User: What surface does this 72-residue minibinder cover on its target, a response regulator from Litorimonas?

Target: MSKSVLIVEDDPLIAMDMEDFFESKNYDILGPAFNVADALNLLKDNQPDCATLDYNLGKETSVPIADILYNSNVPFVFVTGRMAEIKRENDLPSAPVLTKPVHYTEILAHFD

Starting binder: MRREYREFLRILFEAYREYRGPRFRRKLLEEMEENGIDVEEVSEELRQDKEGWDEVLEEFREYRRAVRRARQ

Folding the sequences together gives this model.
């Protein structure tokens, strides 16, 4: 049985590229989701084995998604363009943080 | 399917065959600009057009799988 990964990324090109990568590693893909609302709707009916979350989703952050994953014991990583933004967040669930540009193999390494 | 999405897919397929990994997105954006495609506008339309996004995504998934089979 293959593992599933939730991809939360608001750039459609990056989302498709990530999906291609994880499918090539035999993951089933949940999403991709472009925003918090879509990701939360997916999580109502599905529990992924792991997740990769872009920290900035335009006018919102992925923190509400991270809170649900953390409370469900689903491993995840944050991906951010600037580490300083995420370090200022006081109530962030503990998770690995990767800075862009990221090699997708770095993301995958955190899920093993 | 909208003409914008069809042109987007055509260039996406060409770029996918030639580029992978960190260079893929950058090269794709360059080729889109050369072909007069406003990627930000298409991306925003896809984010707001669930049916269009599903069609584009399924076309790309089918293409990716065909390319992978030919290379294996």
């Amino acid at each position: 049985m293959s593992k599933s990964v939730l991809i939360v990324e608001d750039d459609p090109l990056i989302a498709m590229d990530m999906e291609d990568f994880f499918e090539s590693k035999n993951y089933d893909i949940l999403g991709p989701a472009f925003n918090v609302a879509d990701a939360l709707n997916l999580l109502k009916d599905n529990q992924p084995d792991c997740a990769t979350l872009d920290y900035n989703l335009g006018k919102e952050t992925s923190v509400p998604i991270a809170d649900i994953l953390y409370n469900s014991n689903v491993p995840f990583v944050f991906v951010t363009g600037r580490m300083a933004e995420i370090k200022r967040e006081n109530d962030l669930p503990s998770a690995p943080v990767l800075t862009k540009p990221v090699h997708y193999t770095e993301i995958l390494a955190h899920f093993d | 399917m909208r003409r914008e999405y069809r042109e987007f897919l055509r260039i996406l397929f060409e770029a996918y065959r030639e580029y992978r990994g960190p260079r893929f997105r950058r090269k794709l954006l360059e080729e889109m600009e050369e072909n007069g495609i406003d990627v930000e506008e298409v991306s925003e339309e896809l984010r707001q057009d669930k049916e269009g996004w599903d069609e584009v995504l399924e076309e790309f998934r089918e293409y990716r799988r065909a390319v992978r089979r030919a290379r294996q």

Reply: It covers a helix and the loops beside it. There the target offers a nonpolar patch of Pro12, Leu13, Ile14, Met16, Pro32 and Phe34, bordered by the acidic Asp10, Asp11, Asp17, Glu19, Asp20 and Glu23. All structures and binding effects here are computed predictions, not experimental measurements.

User: The binder's Leu57, in helix 4, only grazes the target's Met16, Glu19 and Pro32. What does Leu57Ser do?

Reply: The variant ranks better and becomes the best design so far. Ser57 makes no lasting target contact, and binder Arg61 stops resting against target Glu19, though their salt bridge stays. The contacts do not explain the gain.

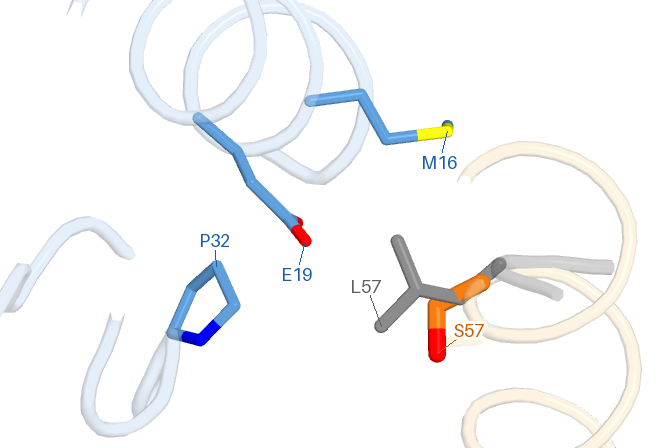
Leu57Ser beside target Met16, Glu19 and Pro32, with the old side chain gray, the new one orange and target residues blue. Throughout, dashed lines are the polar contacts of just the one model drawn; some don't hold up in repeat predictions, and the text doesn't count them.

User: In the same helix, Arg61 pairs with target Glu19, and Arg68 with target Asp20 and Glu23. What about Arg61Tyr with Arg68Met?

Reply: Predicted affinity falls sharply, and the binder cannot be placed reliably. Removing positive charges opposite an acidic stretch is the likely cause, though the mutations' shares cannot be separated.

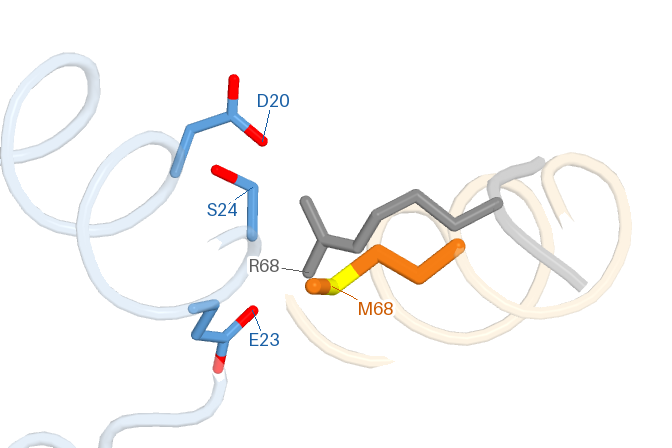
Arg68Met, overlaid on the earlier design's pose, with target Asp20, Glu23 and Ser24.

User: Phe60, also in helix 4, lies against target Met16. How does Phe60Leu fare?

Reply: It ranks far worse, with no dependable bound structure. Leucine is still nonpolar, so the methionine probably favors the size or flat face of the aromatic ring.

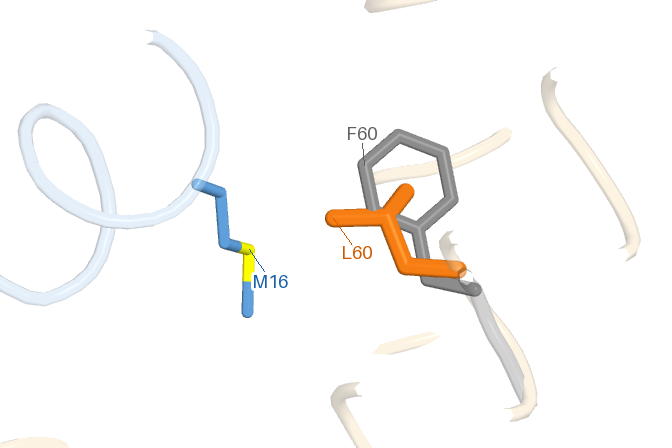
Phe60Leu with target Met16.

User: Gly21, in the loop after the binder's first helix, brushes target Asp17. Lysine could pair with an acid, so what happens with Gly21Lys?

Reply: It is predicted to diminish binding greatly, and the new contacts are uncertain. Glycine allows backbone angles that other residues resist, and the loop may need that freedom more than an extra charge.

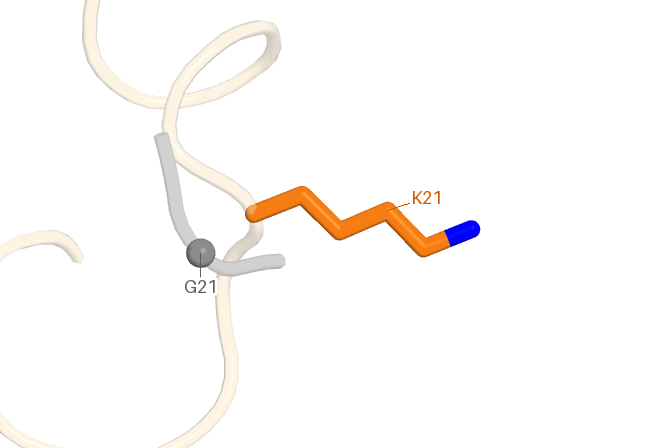
Gly21Lys, overlaid on the earlier design's pose.

User: In binder helix 3, Ser43 touches target Pro12. Its neighbor Arg47 hydrogen-bonds to the backbone of target Asp10 and lies along that residue, Pro12 and Phe34. What of Ser43Phe with Arg47Asn?

Reply: The pair ranks far worse and gives no trustworthy complex. Phenylalanine may crowd the proline, asparagine may be too short to replace arginine, or both.

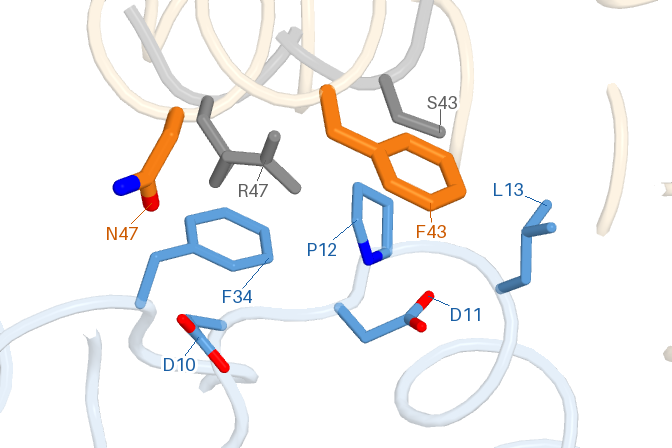
Arg47Asn and Ser43Phe with target Asp10, Asp11, Pro12, Leu13 and Phe34.

User: Take binder Arg47 again, along with Arg68 and its salt bridges to target Asp20 and Glu23. What do Arg47Trp and Arg68Tyr do together?

Reply: Predicted affinity falls steeply, leaving the binder's position unresolved. The rings supply bulk but no positive charge, which plausibly suits these acidic edges poorly. Either mutation could be responsible.

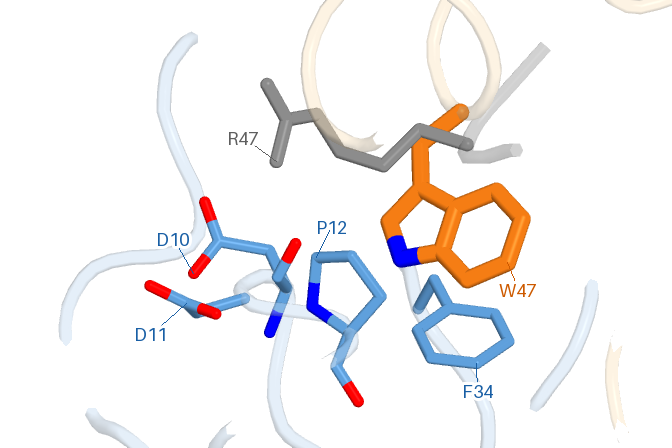
Arg47Trp with target Asp10, Asp11, Pro12 and Phe34.

User: Leu12 in binder helix 1 contacts target Met16, and Arg25 in helix 2 forms a salt bridge with target Asp11. How about Leu12Lys with Arg25Asn?

Reply: This variant ranks far worse, and no clear binding arrangement emerges. It puts a charge beside a nonpolar residue and removes one beside an acid, and either could account for the loss.

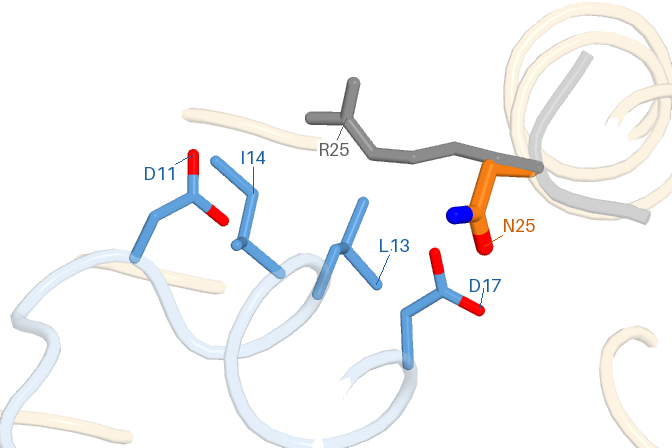
Arg25Asn, overlaid on the earlier design's pose, with target Asp11, Leu13, Ile14 and Asp17.

User: And Arg47Thr alone, replacing the arginine that reaches target Asp10, Pro12 and Phe34?

Reply: It is predicted to diminish binding severely, with no reliable structure to inspect. This single mutation shows that position 47 matters in itself. Short, branched threonine probably cannot both reach the target backbone and cover the nearby rings.

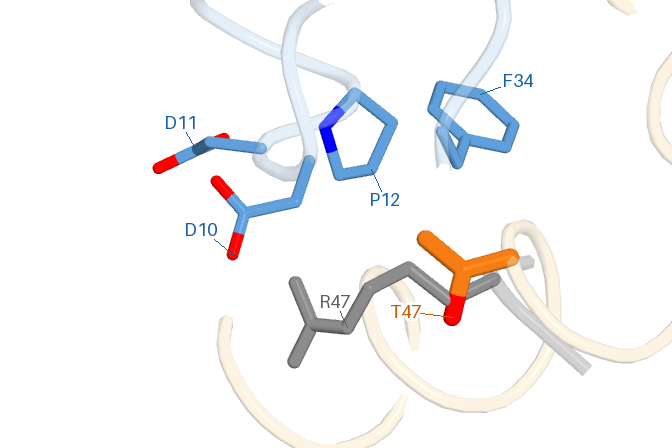
Arg47Thr with target Asp10, Asp11, Pro12 and Phe34.

User: Binder Ser43 rests on target Pro12. What does Ser43Asn do?

Reply: Predicted affinity rises, and the mutation joins Leu57Ser in the best design so far. Asn43 keeps the proline contact and adds a hydrogen bond to target Asp11. A slightly longer polar side chain seems to suit this boundary between nonpolar and acidic surface.

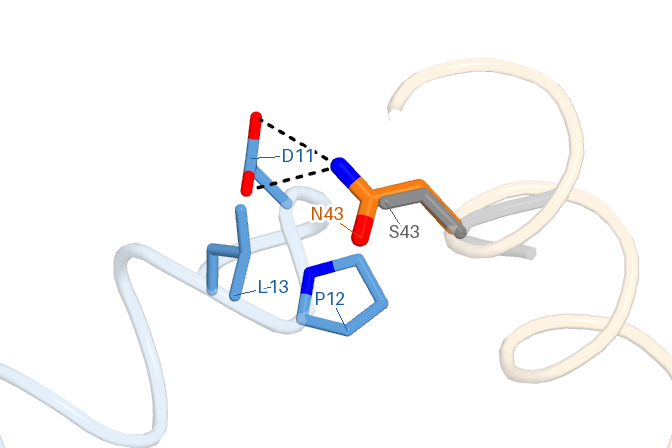
Ser43Asn with target Asp11, Pro12 and Leu13.

User: Leu29, in binder helix 2, makes only glancing contact with target Leu13. What about Leu29Pro?

Reply: It ranks worse, and Pro29 has no persistent contact with the target. Proline lacks the backbone hydrogen that helices use for bonding, so the cost may come mainly from disturbing the helix.

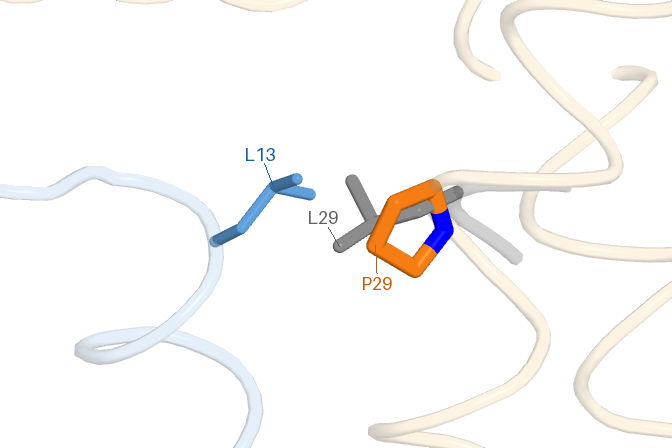
Leu29Pro with target Leu13.

User: Arg64 in binder helix 4 forms salt bridges with target Glu19, Asp20 and Glu23. How does Arg64His compare?

Reply: Predicted affinity falls a long way, and the bound orientation becomes uncertain. Histidine is shorter and mostly neutral, so it probably cannot engage this cluster of acids.

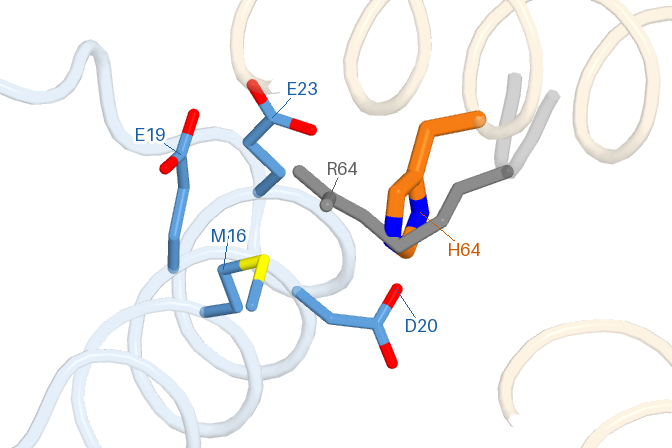
Arg64His, overlaid on the earlier design's pose, with target Met16, Glu19, Asp20 and Glu23.

User: Binder Arg61 has its salt bridge to target Glu19. What happens with Arg61Gln?

Reply: The variant ranks far worse and lacks a convincing placement. Glutamine is fairly long and can donate hydrogen bonds, which suggests that arginine's charge is what counts here.

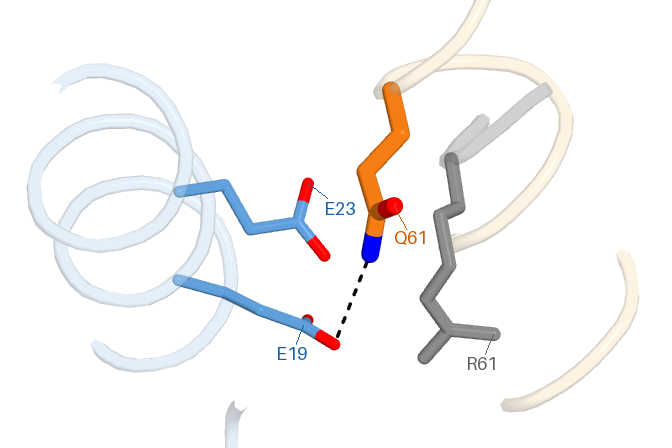
Arg61Gln with target Glu19 and Glu23.

User: In the best design so far, Arg25 leans on target Ile14, while Arg64 bridges to target Glu19, Asp20 and Glu23. What of Arg25Lys with Arg64Phe?

Reply: Together they are predicted to diminish binding heavily, and their contacts cannot be read with confidence. Lysine preserves a charge whereas phenylalanine removes one, making position 64 the likelier cause, but this variant does not isolate it.

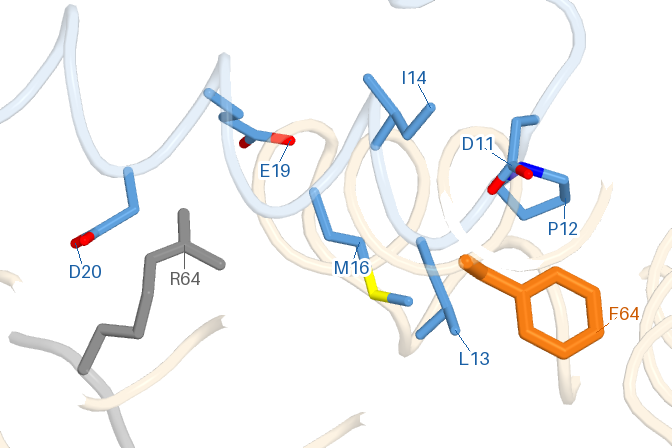
Arg64Phe, overlaid on the earlier design's pose, with target Asp11, Pro12, Leu13, Ile14, Met16, Glu19 and Asp20.

User: What does Arg64Tyr do by itself, opposite those same target acids?

Reply: It ranks far worse, again without a settled complex. A hydroxyl apparently cannot stand in for the salt bridges. The histidine, phenylalanine and tyrosine results all fit a need for a long, positive side chain here.

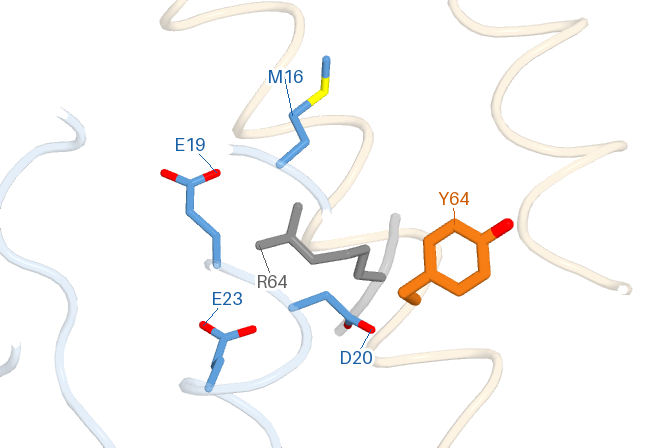
Arg64Tyr with target Met16, Glu19, Asp20 and Glu23.

User: Trp53 in binder helix 4 covers target Pro12, Met16, Pro32 and Phe34. How does Trp53Tyr fare?

Reply: It is predicted to boost binding and is carried forward. Tyr53 keeps those contacts and adds hydrogen bonds to target Glu19 and the backbone of target Met16. The smaller ring probably still covers the patch while its hydroxyl satisfies polar groups at the rim.

The surrounding interface shifts too. Binder Val56 now meets target Met16, binder Ser57 hydrogen-bonds to target Glu19, and binder Arg64 gains a salt bridge to target Asp17. In binder helix 1, Phe8 and Leu12 leave target Met16, and Tyr16 loses its hydrogen bond to target Asp20.

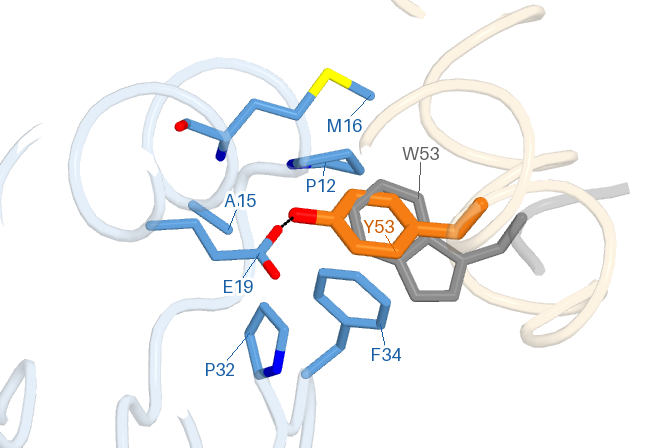
Trp53Tyr with target Pro12, Ala15, Met16, Glu19, Pro32 and Phe34.

User: With binder Val56 now against target Met16, what does Val56Ile do?

Reply: Predicted affinity is essentially unchanged, so valine stays. Ile56 touches the same methionine, and its extra carbon seems to be tolerated without adding anything.

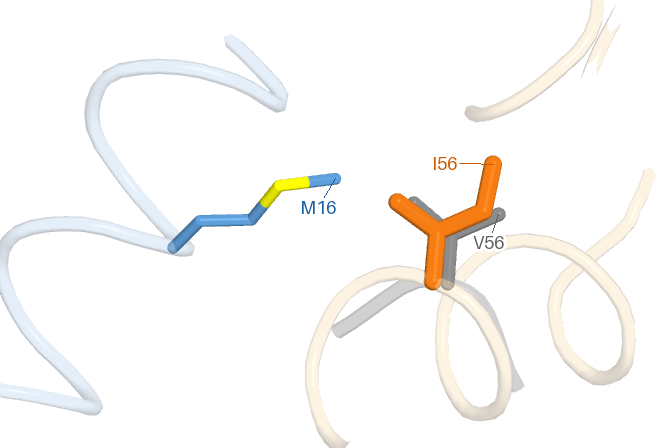
Val56Ile with target Met16.

User: Neither Lys27 in binder helix 2 nor Glu58 in helix 4 holds a contact with the target. What about Lys27Ala with Glu58Arg?

Reply: The variant ranks better, and both mutations are kept. Neither new residue engages the target steadily. Elsewhere, binder Phe13 reaches target Met16, binder Phe24 settles against target Asp17, and the backbone of binder Gly21 hydrogen-bonds to that aspartate. Binder Phe8 loses touch with target Leu13. The effect looks indirect, perhaps a shift in how the helices sit, and neither mutation can be credited alone.

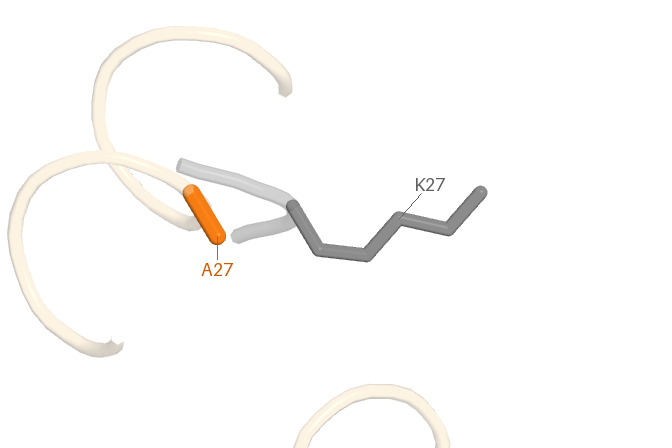
Lys27Ala on the binder.

User: Which design is best overall, and what does this target want from a binder?

Reply: The best carries Lys27Ala, Ser43Asn, Trp53Tyr, Leu57Ser and Glu58Arg. It ranks far better than the start, and its interface is predicted with confidence.

Final binder: MRREYREFLRILFEAYREYRGPRFRRALLEEMEENGIDVEEVNEELRQDKEGYDEVSREFREYRRAVRRARQ

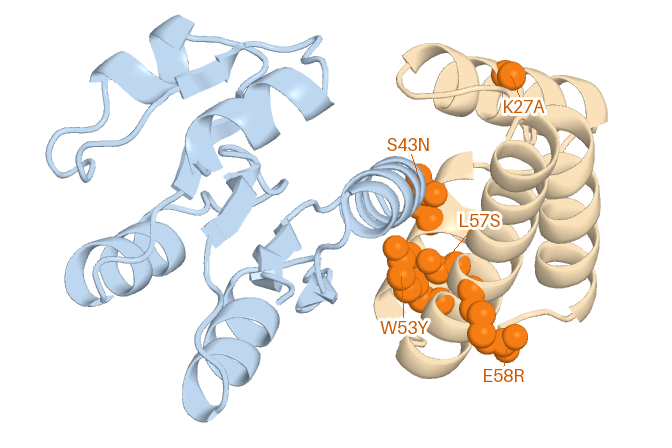
The whole final complex, with the target pale blue, the binder pale orange and side chains that differ from the start as orange spheres.

The predictions favor aromatic rings over the target's nonpolar patch: phenylalanine at binder position 60 against target Met16, and tyrosine at 53, which combines coverage with hydrogen bonds. Valine and isoleucine serve about equally at 56. At the patch's edges, modest polar residues are preferred, with asparagine at 43 and serine at 57, although the final model no longer shows the asparagine's hydrogen bond to target Asp11.

Around that center, the predictions favor long, positive side chains. Binder Arg47 reaches the backbone of target Asp10, while binder Arg61 and Arg64 meet the acids from target Asp17 to Glu23, and single mutations support each of these arginines. Binder Arg25, Arg65 and Arg68 also form salt bridges, but no variant tests them alone. The changes to avoid are neutralizing the interface arginines, trading the ring at 60 for leucine, replacing the loop glycine at 21 with lysine, and putting proline into helix 2.